# Reshaping a nanobody against a SET domain protein

The starting design is a 112-residue nanobody (VHH) that meets its target, a SET domain-containing protein from Candidatus Kaiserbacteria, with all three CDR loops and part of its framework.

Target sequence: MSNGTEKVGPQKEGVGEEVEIKDSAIEGRGVFATRDFHIGETVFVWDTSHEVNENAVKTLPAEDARYLTRHNGKYFLMPEPMRYMNHSCEANTRPENGKDVATREIKAGEEITSDYRPQLLKGERLVCSCGTLSCQGFIIGIAD

Starting binder: EVQLVESGGGLVQAGGSLRLSCVASGIPSISYRTAWYRQPPGNERDWVATIRGDSTASADSVKGRFTVSRDNAKNTLYLQMNSLEPEDTATYYCWDYALDIWGQGTLVTVSS

The two are predicted to dock like this:
Amino acid sequence: MSNGTEKVGPQKEGVGEEVEIKDSAIEGRGVFATRDFHIGETVFVWDTSHEVNENAVKTLPAEDARYLTRHNGKYFLMPEPMRYMNHSCEANTRPENGKDVATREIKAGEEITSDYRPQLLKGERLVCSCGTLSCQGFIIGIAD
Amino acid sequence: EVQLVESGGGLVQAGGSLRLSCVASGIPSISYRTAWYRQPPGNERDWVATIRGDSTASADSVKGRFTVSRDNAKNTLYLQMNSLEPEDTATYYCWDYALDIWGQGTLVTVSS
């Protein structure tokens, strides 16, 4: 999703206290833990409350339209802080039933990351600067 | 309705250049991540190039010849294609990740 472009929006309960948005060594701004998370712990609950109907899409301000995303035939405005979550080739979260859950211990101060590869079509590449040992300099798509 | 509309295709001789455009309509701003794909006759769609924010990447087969760019004021994605080869003959599509929509395509034919 879009990274490093916009103002902080409303915080979800508990999320704003447990994460913060800062400049990232990976790209632009990123989401950082303010406390330790244990393996399997929920880091984010996905916020789907920002659905917009198709007619409303036509009148969105330009600054909002760039955060528009489509899922299962419906449109959503991607909220903060999730819009700032960066990719890592060794991501410390995975999606699970509408949540992002820790795949390992995440220490306070550590950037919280996801794996974008399932969101890219097979063959598509994005430049990657995550800096992990497994990184080949690109995020390479695996979606059919 | 939200649409992507490609233009700029046509017949060009090998070694020539074309500039494709993709205009987003029904929405005020083209998305942060958008891409060009192409479908050669009788083949599957292949990734060509992606722009995400200020960063770009392109397929090895077009690296150094094709450049993707964006003009936010015009709500337009561009593909500058130089040093065209017959193997570049295809219908070119733009795709918007966030909206998960495709354009109708624009045909590029490169003659030898």
């Amino acid at each position: 999703m879009s990274n490093g472009t916009e103002k902080v929006g409303p915080q979800k309960e508990g999320v704003g206290e447990e994460v913060e948005i800062k400049d990232s060594a990976i790209e632009g701004r990123g989401v950082f833990a303010t406390r330790d998370f244990h393996i399997g712990e929920t880091v984010f609950v996905w916020d789907t409350s920002h659905e917009v109907n198709e007619n409303a899409v036509k009148t969105l301000p330009a600054e909002d339209a760039r955060y528009l995303t489509r899922h299962n035939g419906k449109y959503f405005l991607m909220p903060e802080p999730m819009r700032y979550m960066n990719h890592s080739c060794e991501a410390n979260t995975r999606p699970e039933n509408g949540k992002d859950v820790a795949t390992r211990e995440i220490k306070a101060g550590e950037e919280i990351t996801s794996d974008y590869r399932p969101q890219l079509l097979k063959g598509e590449r994005l430049v990657c600067s995550c800096g992990t040992l497994s990184c080949q300099g690109f995020i390479i798509g695996i979606a059919d | 309705e939200v649409q992507l509309v490609e233009s700029g295709g046509g017949l060009v001789q090998a070694g020539g250049s074309l500039r494709l455009s993709c205009v987003a309509s029904g929405i005020p701003s083209i998305s942060y991540r958008t891409a060009w794909y192409r479908q050669p006759p009788g083949n599957e769609r292949d990734w060509v190039a992606t722009i995400r924010g200020d960063s770009t990447a392109s397929a090895d087969s077009v690296k150094g010849r094709f450049t993707v760019s964006r003009d936010n004021a015009k709500n337009t994605l561009y593909l500058q294609m130089n040093s065209l080869e017959p193997e570049d003959t295809a219908t070119y599509y733009c795709w918007d990740y966030a909206l998960d929509i495709w354009g109708q395509g624009t045909l590029v034919t490169v003659s030898s």

Numbering runs sequentially along each chain and follows no antibody scheme. All structures and effects on binding here come from computer prediction, not laboratory measurement.

The binder's CDR1 rests on target Val57, Leu60, Ala62 and Ala65, while CDR3 hydrogen-bonds to target Thr69 and Arg70. Binder Arg33 and Tyr97 bond to target Gln119, and binder Arg52 forms a salt bridge with target Glu27. Framework residues Tyr37, Trp47, Asp60 and Trp102 cover the target stretch from Leu121 to Arg125. This design is the first running best.

## Round 1: S58Y

Does binding get better or worse with S58Y?

Result: Most likely neither, by prediction. Neither serine nor tyrosine holds a steady target contact at this CDR2 position, so the added ring apparently has nothing to grip. Ser58 stays.

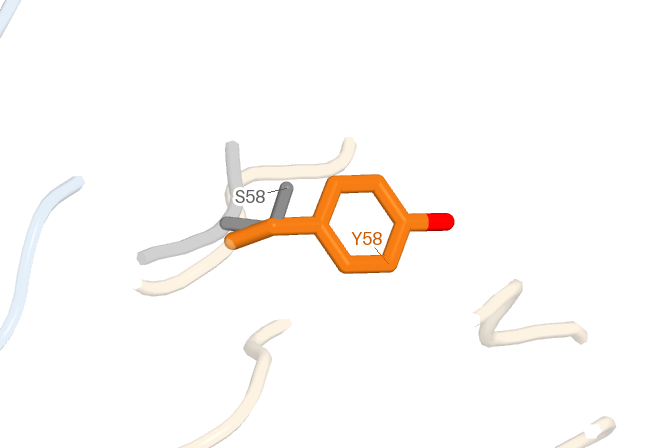
S58Y is shown with no target residue near enough to draw; close-ups colour the old side chain gray, the new one orange and target residues blue. Here and below, any dashes link polar atoms that lie close in one sampled model; the description keeps to bonds found in a majority of the models.

## Round 2: Y32G, R52F, A57V, A98G

Do Y32G, R52F, A57V and A98G together leave affinity intact?

Result: Yes, predicted affinity is about the same. In CDR2, Phe52 keeps the contact with target Leu126 but cannot form the salt bridge to Glu27, while Val57 settles against target Arg125 and Leu126. Gly98 keeps the backbone bond to target Arg70 and loses the one to Thr69. Position 32 only grazes the target either way. Gains and losses may cancel, and nothing is carried forward.

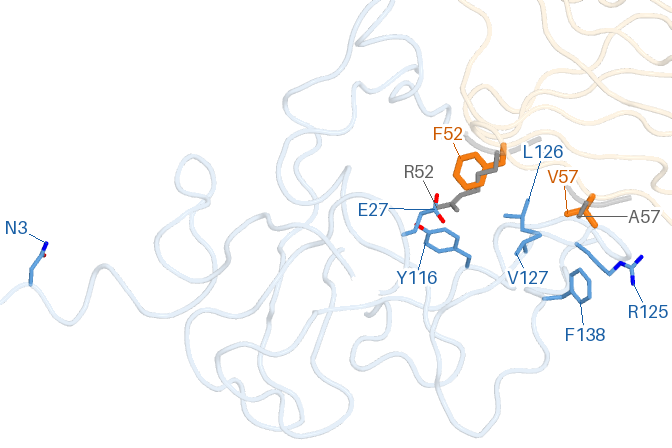
A57V and R52F are shown with target Glu27, Tyr116, Arg125 and Leu126.

## Round 3: S29L, R33Y, R52Y, Y97Q

A colleague thinks the S29L, R33Y, R52Y, Y97Q variant binds more poorly than the running best. Is that so?

Result: Yes, predicted binding is far weaker. The variant has no reliable placement on the target. It replaces the binder's contacts to target Ala62, Gln119 and Glu27 at once, so no single substitution can be blamed. All are discarded.

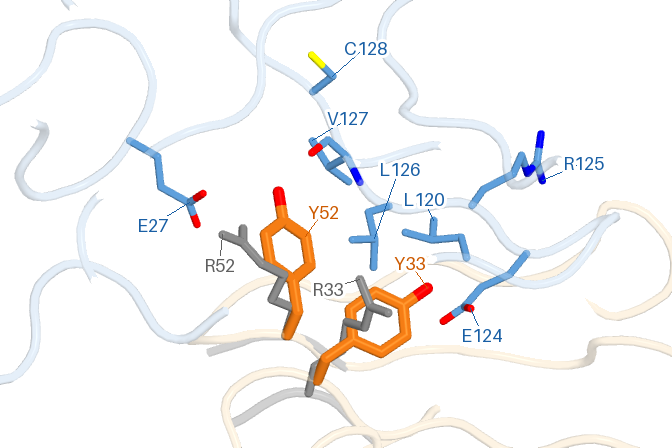
R33Y and R52Y are laid onto the earlier pose beside target Glu27, Leu120, Glu124 and Leu126.

## Round 4: S55L

How would you tag S55L: better, worse or tie?

Result: Worse, in the prediction. Ser55 in CDR2 only brushes target Val127, yet with leucine the docking becomes uncertain. This spot may prefer a small polar side chain, though such a faint contact explains little. Ser55 stays.

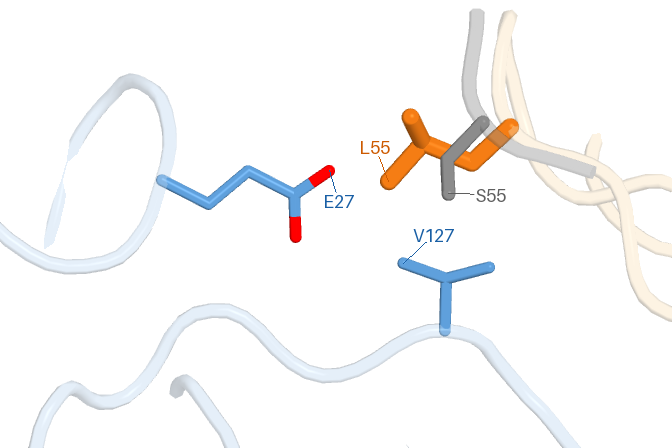
S55L is shown with target Glu27 and Val127.

## Round 5: Y32G

Is binding better or worse with Y32G alone?

Result: Worse, the model suggests. Tyr32 in CDR1 skims target Glu27, and glycine instead skims target Arg66. Neighbouring binder Arg33 loses its hydrogen bond to the backbone of target Gln119, perhaps because glycine loosens the loop. The other substitutions in round 2 may have masked this cost. Tyr32 stays.

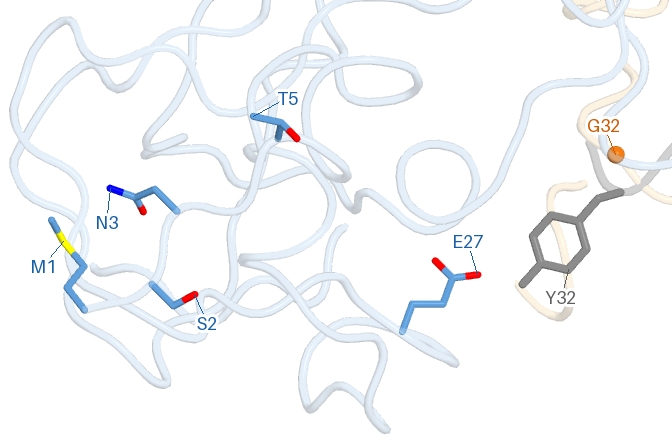
Y32G is shown with target Glu27 and N-terminal residues including Met1 and Asn3.

## Round 6: S29L, R33Y, Y97E, A98G

Does affinity survive S29L, R33Y, Y97E and A98G together?

Result: No, predicted affinity drops sharply. No dependable pose emerges, even with binder Arg52 retained. As in round 3, both Arg33 and Tyr97, the binder's links to target Gln119, are replaced. That is a plausible cause, but S29L is also common to both variants. The running best stands.

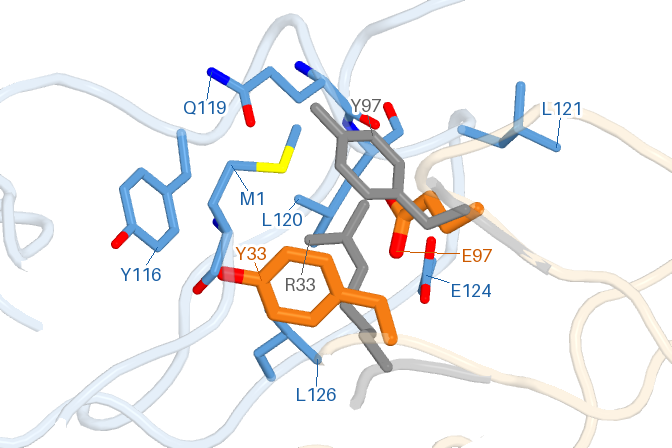
R33Y and Y97E are laid onto the earlier pose near target Gln119, Leu120, Leu121 and Glu124.

## Round 7: G26N, I27P, Y32L, R52P

Is a colleague right that G26N, I27P, Y32L and R52P together weaken binding?

Result: Yes, modelled binding is much poorer. The model cannot place this variant with confidence. Binder Ile27 had rested on target Val57 and Ala65, and Arg52 had paired with target Glu27. Proline restricts the backbone and lacks an amide hydrogen, so it may also distort CDR1 and CDR2. None of these substitutions is kept.

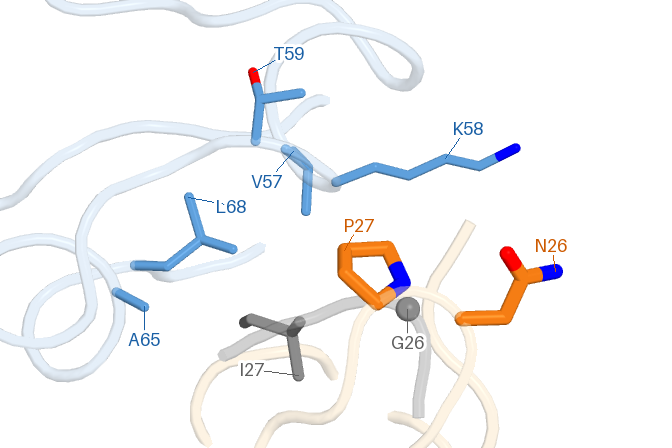
I27P and G26N are laid onto the earlier pose by target Val57, Lys58 and Ala65.

## Round 8: G53R

Which tag fits G53R: better, worse or tie?

Result: Better, in the prediction. Gly53 in CDR2 has no steady contact. Arginine reaches into a polar patch of the target, forming a salt bridge with Glu27, hydrogen-bonding to Asn86 and the Arg83 backbone, and lying against Tyr84. Its long, positive side chain carries several hydrogen-bond donors, which probably suits this cluster of oxygen atoms.

Elsewhere, binder Tyr32 gains a backbone bond with target Arg66 and contact with Tyr67, and binder Arg52 bonds to target Tyr116. G53R joins the running best.

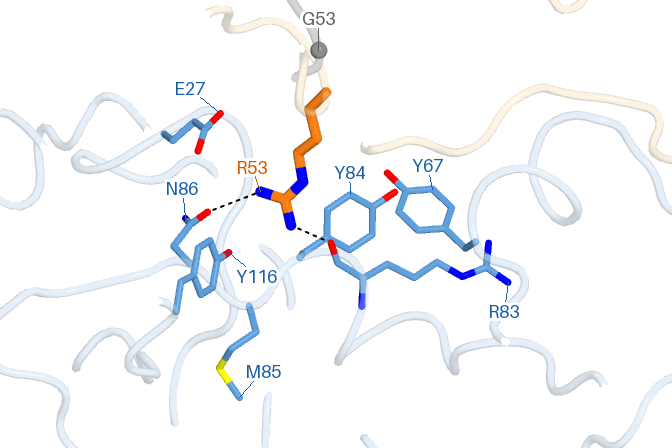
G53R is shown with target Glu27, Arg83, Tyr84 and Asn86.

## Round 9: A57P

With A57P, does the hold on the target strengthen or weaken?

Result: It weakens greatly, the model suggests. Ala57 sits against target Arg125, and with proline the binder has no convincing pose. Valine was tolerated here among the round 2 substitutions, so backbone restriction is a likelier cause than size. Ala57 stays.

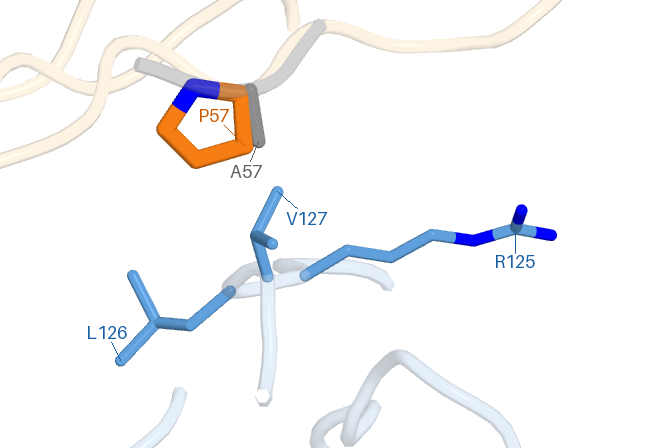
A57P is laid onto the earlier pose next to target Arg125, Leu126 and Val127.

## Round 10: A98L

Does A98L leave affinity intact?

Result: No, predicted affinity falls steeply. Ala98 in CDR3 touches target Thr69 and makes a backbone-to-backbone hydrogen bond with target Arg70. The leucine variant cannot be placed reliably. Such a bond needs the chains close together, and a bulky side chain probably holds them apart. Leucine is dropped.

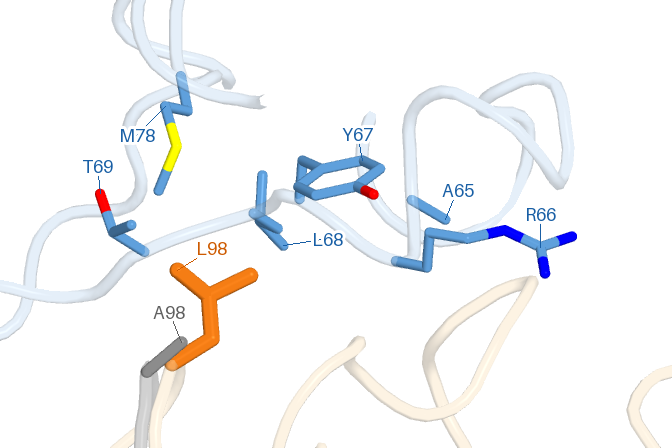
A98L is laid onto the earlier pose among target Tyr67, Leu68, Thr69 and Met78.

## Round 11: A98G

A colleague expects A98G to bind more poorly than the running best. Do you agree?

Result: No, it is predicted to bind more strongly. Glycine gives up the contact with target Thr69 but keeps the backbone bond with target Arg70. Glycine outdoes alanine, and leucine fares far worse, which suggests a tight spot where the backbone does the work. A98G is carried forward.

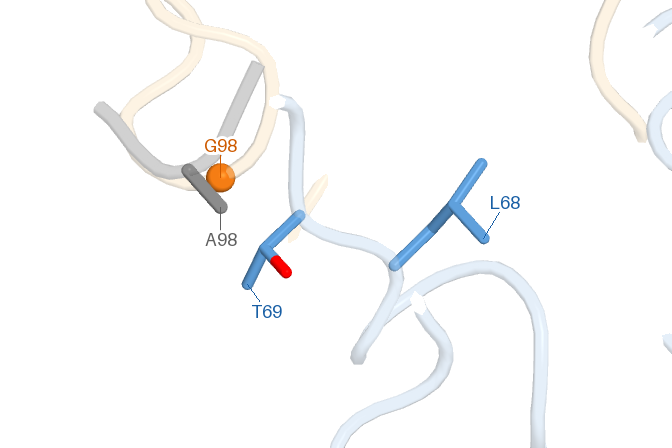
A98G is shown with target Leu68 and Thr69.

## Round 12: S31D

Would you tag S31D better, worse or tie?

Result: Worse by a wide margin, in the prediction. Ser31 in CDR1 grazes target Arg66, and aspartate forms a salt bridge with it. However, binder Pro28 loses target Lys58, and binder Ser29 loses target Ala65 and Arg66. Other contacts appear, including binder Ile27 on target Ala65, so the contacts do not fully explain the drop. The new charge pair may pull CDR1 out of place. Ser31 stays.

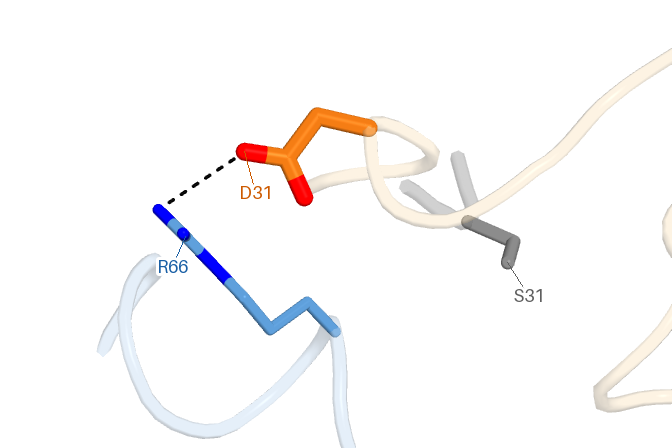
S31D is shown with target Arg66, with the old binder laid onto the new pose.

## Round 13: I27L, P28M, S31R, Y32L

Is binding better or worse with I27L, P28M, S31R and Y32L?

Result: Much worse, the model suggests. This CDR1 rewrite yields no trustworthy pose. Binder Ile27 and Pro28 had covered the target surface around Val57 and Ala65, and Tyr32 had lain against target Arg66 and Tyr67. Losing that ring could hurt, as could placing Arg31 beside the positive target Arg66, but the effects cannot be separated. The running best is unchanged.

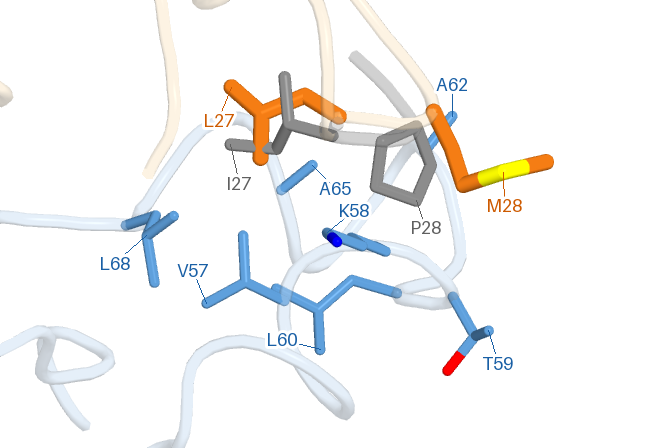
P28M and I27L are shown with target Val57, Lys58, Leu60, Ala65 and Leu68.

## Round 14: D100Q

Is affinity preserved with D100Q?

Result: No, predicted affinity drops. Asp100 in CDR3 has no steady contact, and glutamine only brushes target Arg70. Binder Arg33 loses a salt bridge with target Glu124, and binder Leu99 leaves target Leu68. New contacts, such as binder Ser55 to target Glu27, apparently do not compensate, so the effect looks indirect. The substitution is not adopted.

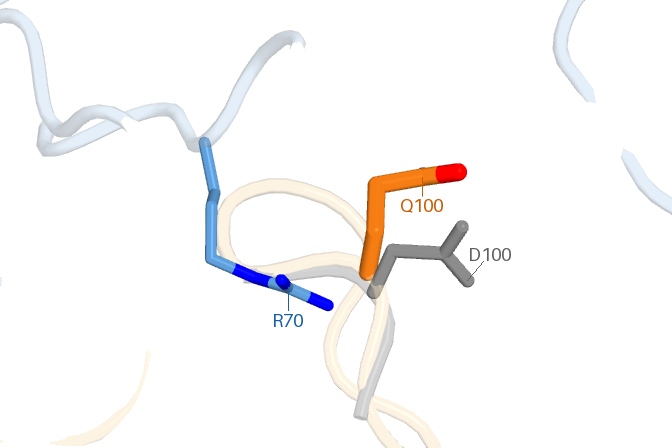
D100Q is shown with target Arg70.

## Round 15: R33Y, R52Y, R53G, Y97L

Is it true, as a colleague thinks, that R33Y, R52Y, R53G and Y97L together weaken binding?

Result: Yes, computed binding is far weaker. No credible pose remains. The replaced arginines had formed salt bridges with target Glu27 and Glu124, and Tyr97 had bonded to target Gln119. Reversing G53R probably contributes, alongside the wider loss of positive charge facing these glutamates. The variant is set aside.

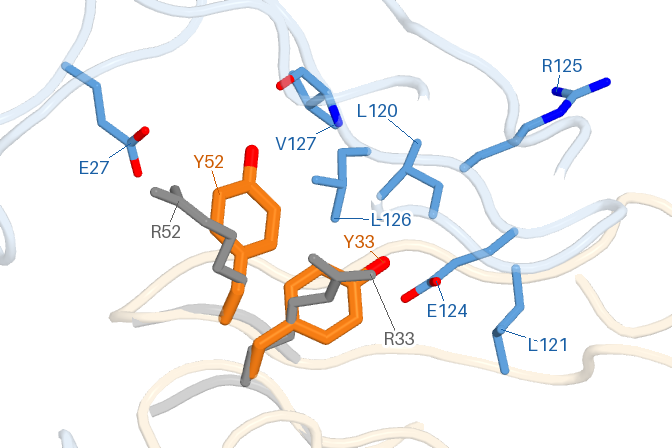
R33Y and R52Y are laid onto the earlier pose near target Glu27, Leu120, Glu124 and Leu126.

## Round 16: I27F, P28L, R33H, D100Q

How would you tag I27F, P28L, R33H and D100Q together: better, worse or tie?

Result: Better, in the prediction. Phe27 lies against target Lys58, whereas isoleucine touched Val57 and Leu68. Leu28 trades proline's contacts with target Lys58, Leu60 and Ala65 for Val57 and Tyr75. His33 gives up arginine's bonds to target Gln119 and holds Glu124 by a hydrogen bond in place of a salt bridge. Gln100 only skims target Arg70.

Binder Tyr32 also gains target Met78, while Ser29 loses target Ala62 and Arg66. Larger nonpolar groups may fit the CDR1 patch better, but no substitution earns individual credit, and D100Q alone was unfavourable. All four enter the running best.

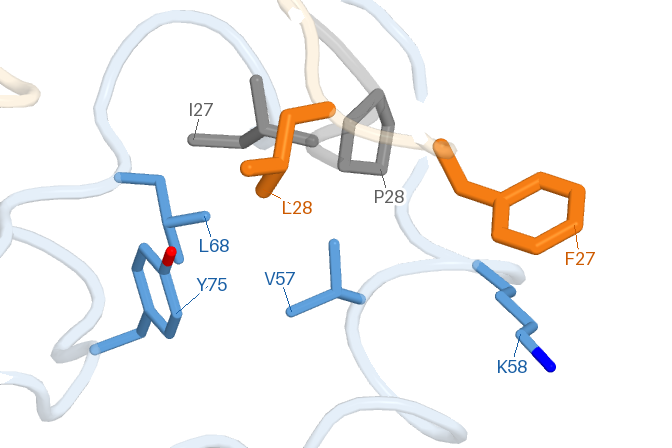
P28L and I27F are shown with target Val57, Lys58, Leu68 and Tyr75, with the old binder laid onto the new pose.

## Round 17: Y32F

Does binding get better or worse with Y32F?

Result: Most likely neither, by prediction. Phenylalanine keeps the backbone bond with target Arg66 and the ring contacts with target Tyr67 and Met78, so the hydroxyl seems dispensable. Tyr32 stays.

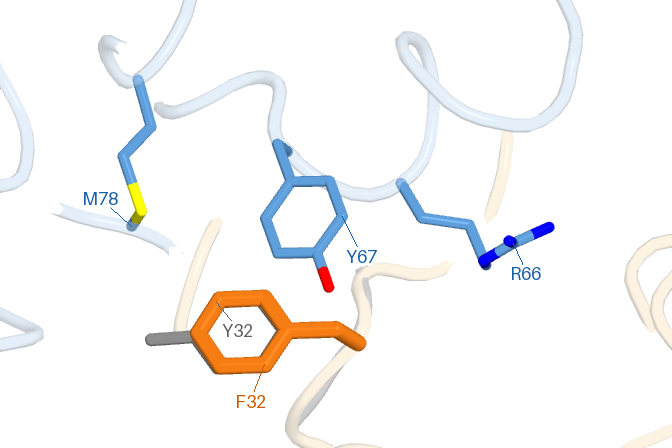
Y32F is shown with target Arg66, Tyr67 and Met78.

## The overall best design

The round 16 design is the overall best, carrying I27F, P28L, R33H, G53R, A98G and D100Q. It is predicted to bind far better than the start, with a confidently modelled interface.

Final binder: EVQLVESGGGLVQAGGSLRLSCVASGFLSISYHTAWYRQPPGNERDWVATIRRDSTASADSVKGRFTVSRDNAKNTLYLQMNSLEPEDTATYYCWDYGLQIWGQGTLVTVSS

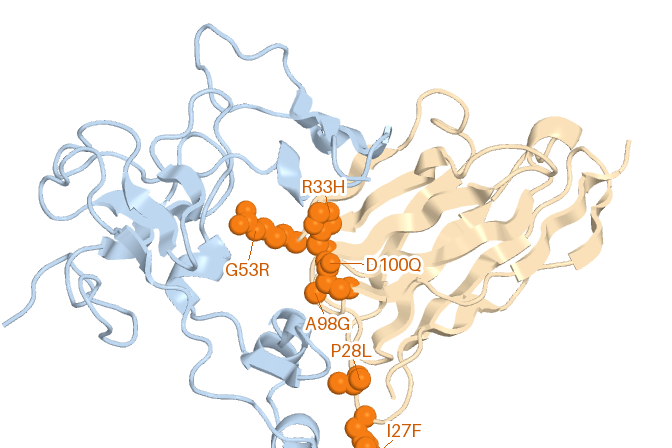
The final complex shows the target in pale blue, the binder in pale orange and side chains that differ from the start as orange spheres.

## What this target wants from a binder

The clearest preferences in the predictions are arginine at binder position 53, reaching target Glu27, Asn86 and the nearby backbone, and glycine at 98, pairing with the backbone of target Arg70. They also favor an aromatic ring at 32 against target Tyr67 and Met78. Large nonpolar residues at 27 and 28, near target Val57, Lys58 and Tyr75, and histidine at 33, facing target Glu124, are supported only as part of a group.

The rest of the modelled interface relies on binder Tyr37, Trp95, Tyr97 and Trp102 around target Leu121, and binder Trp47 along target Gly123 to Arg125. Binder Thr50 and Tyr97 bond to target Glu124, Arg52 to target Tyr116 and Ser55 to target Glu27, while binder Asp60 pairs with target Arg125.

The predictions disfavor bulk at binder position 98, proline at 57, leucine at 55, aspartate at 31 despite its salt bridge, and Y32G or D100Q on their own. They also go against every variant that replaces Arg33 and Tyr97 together.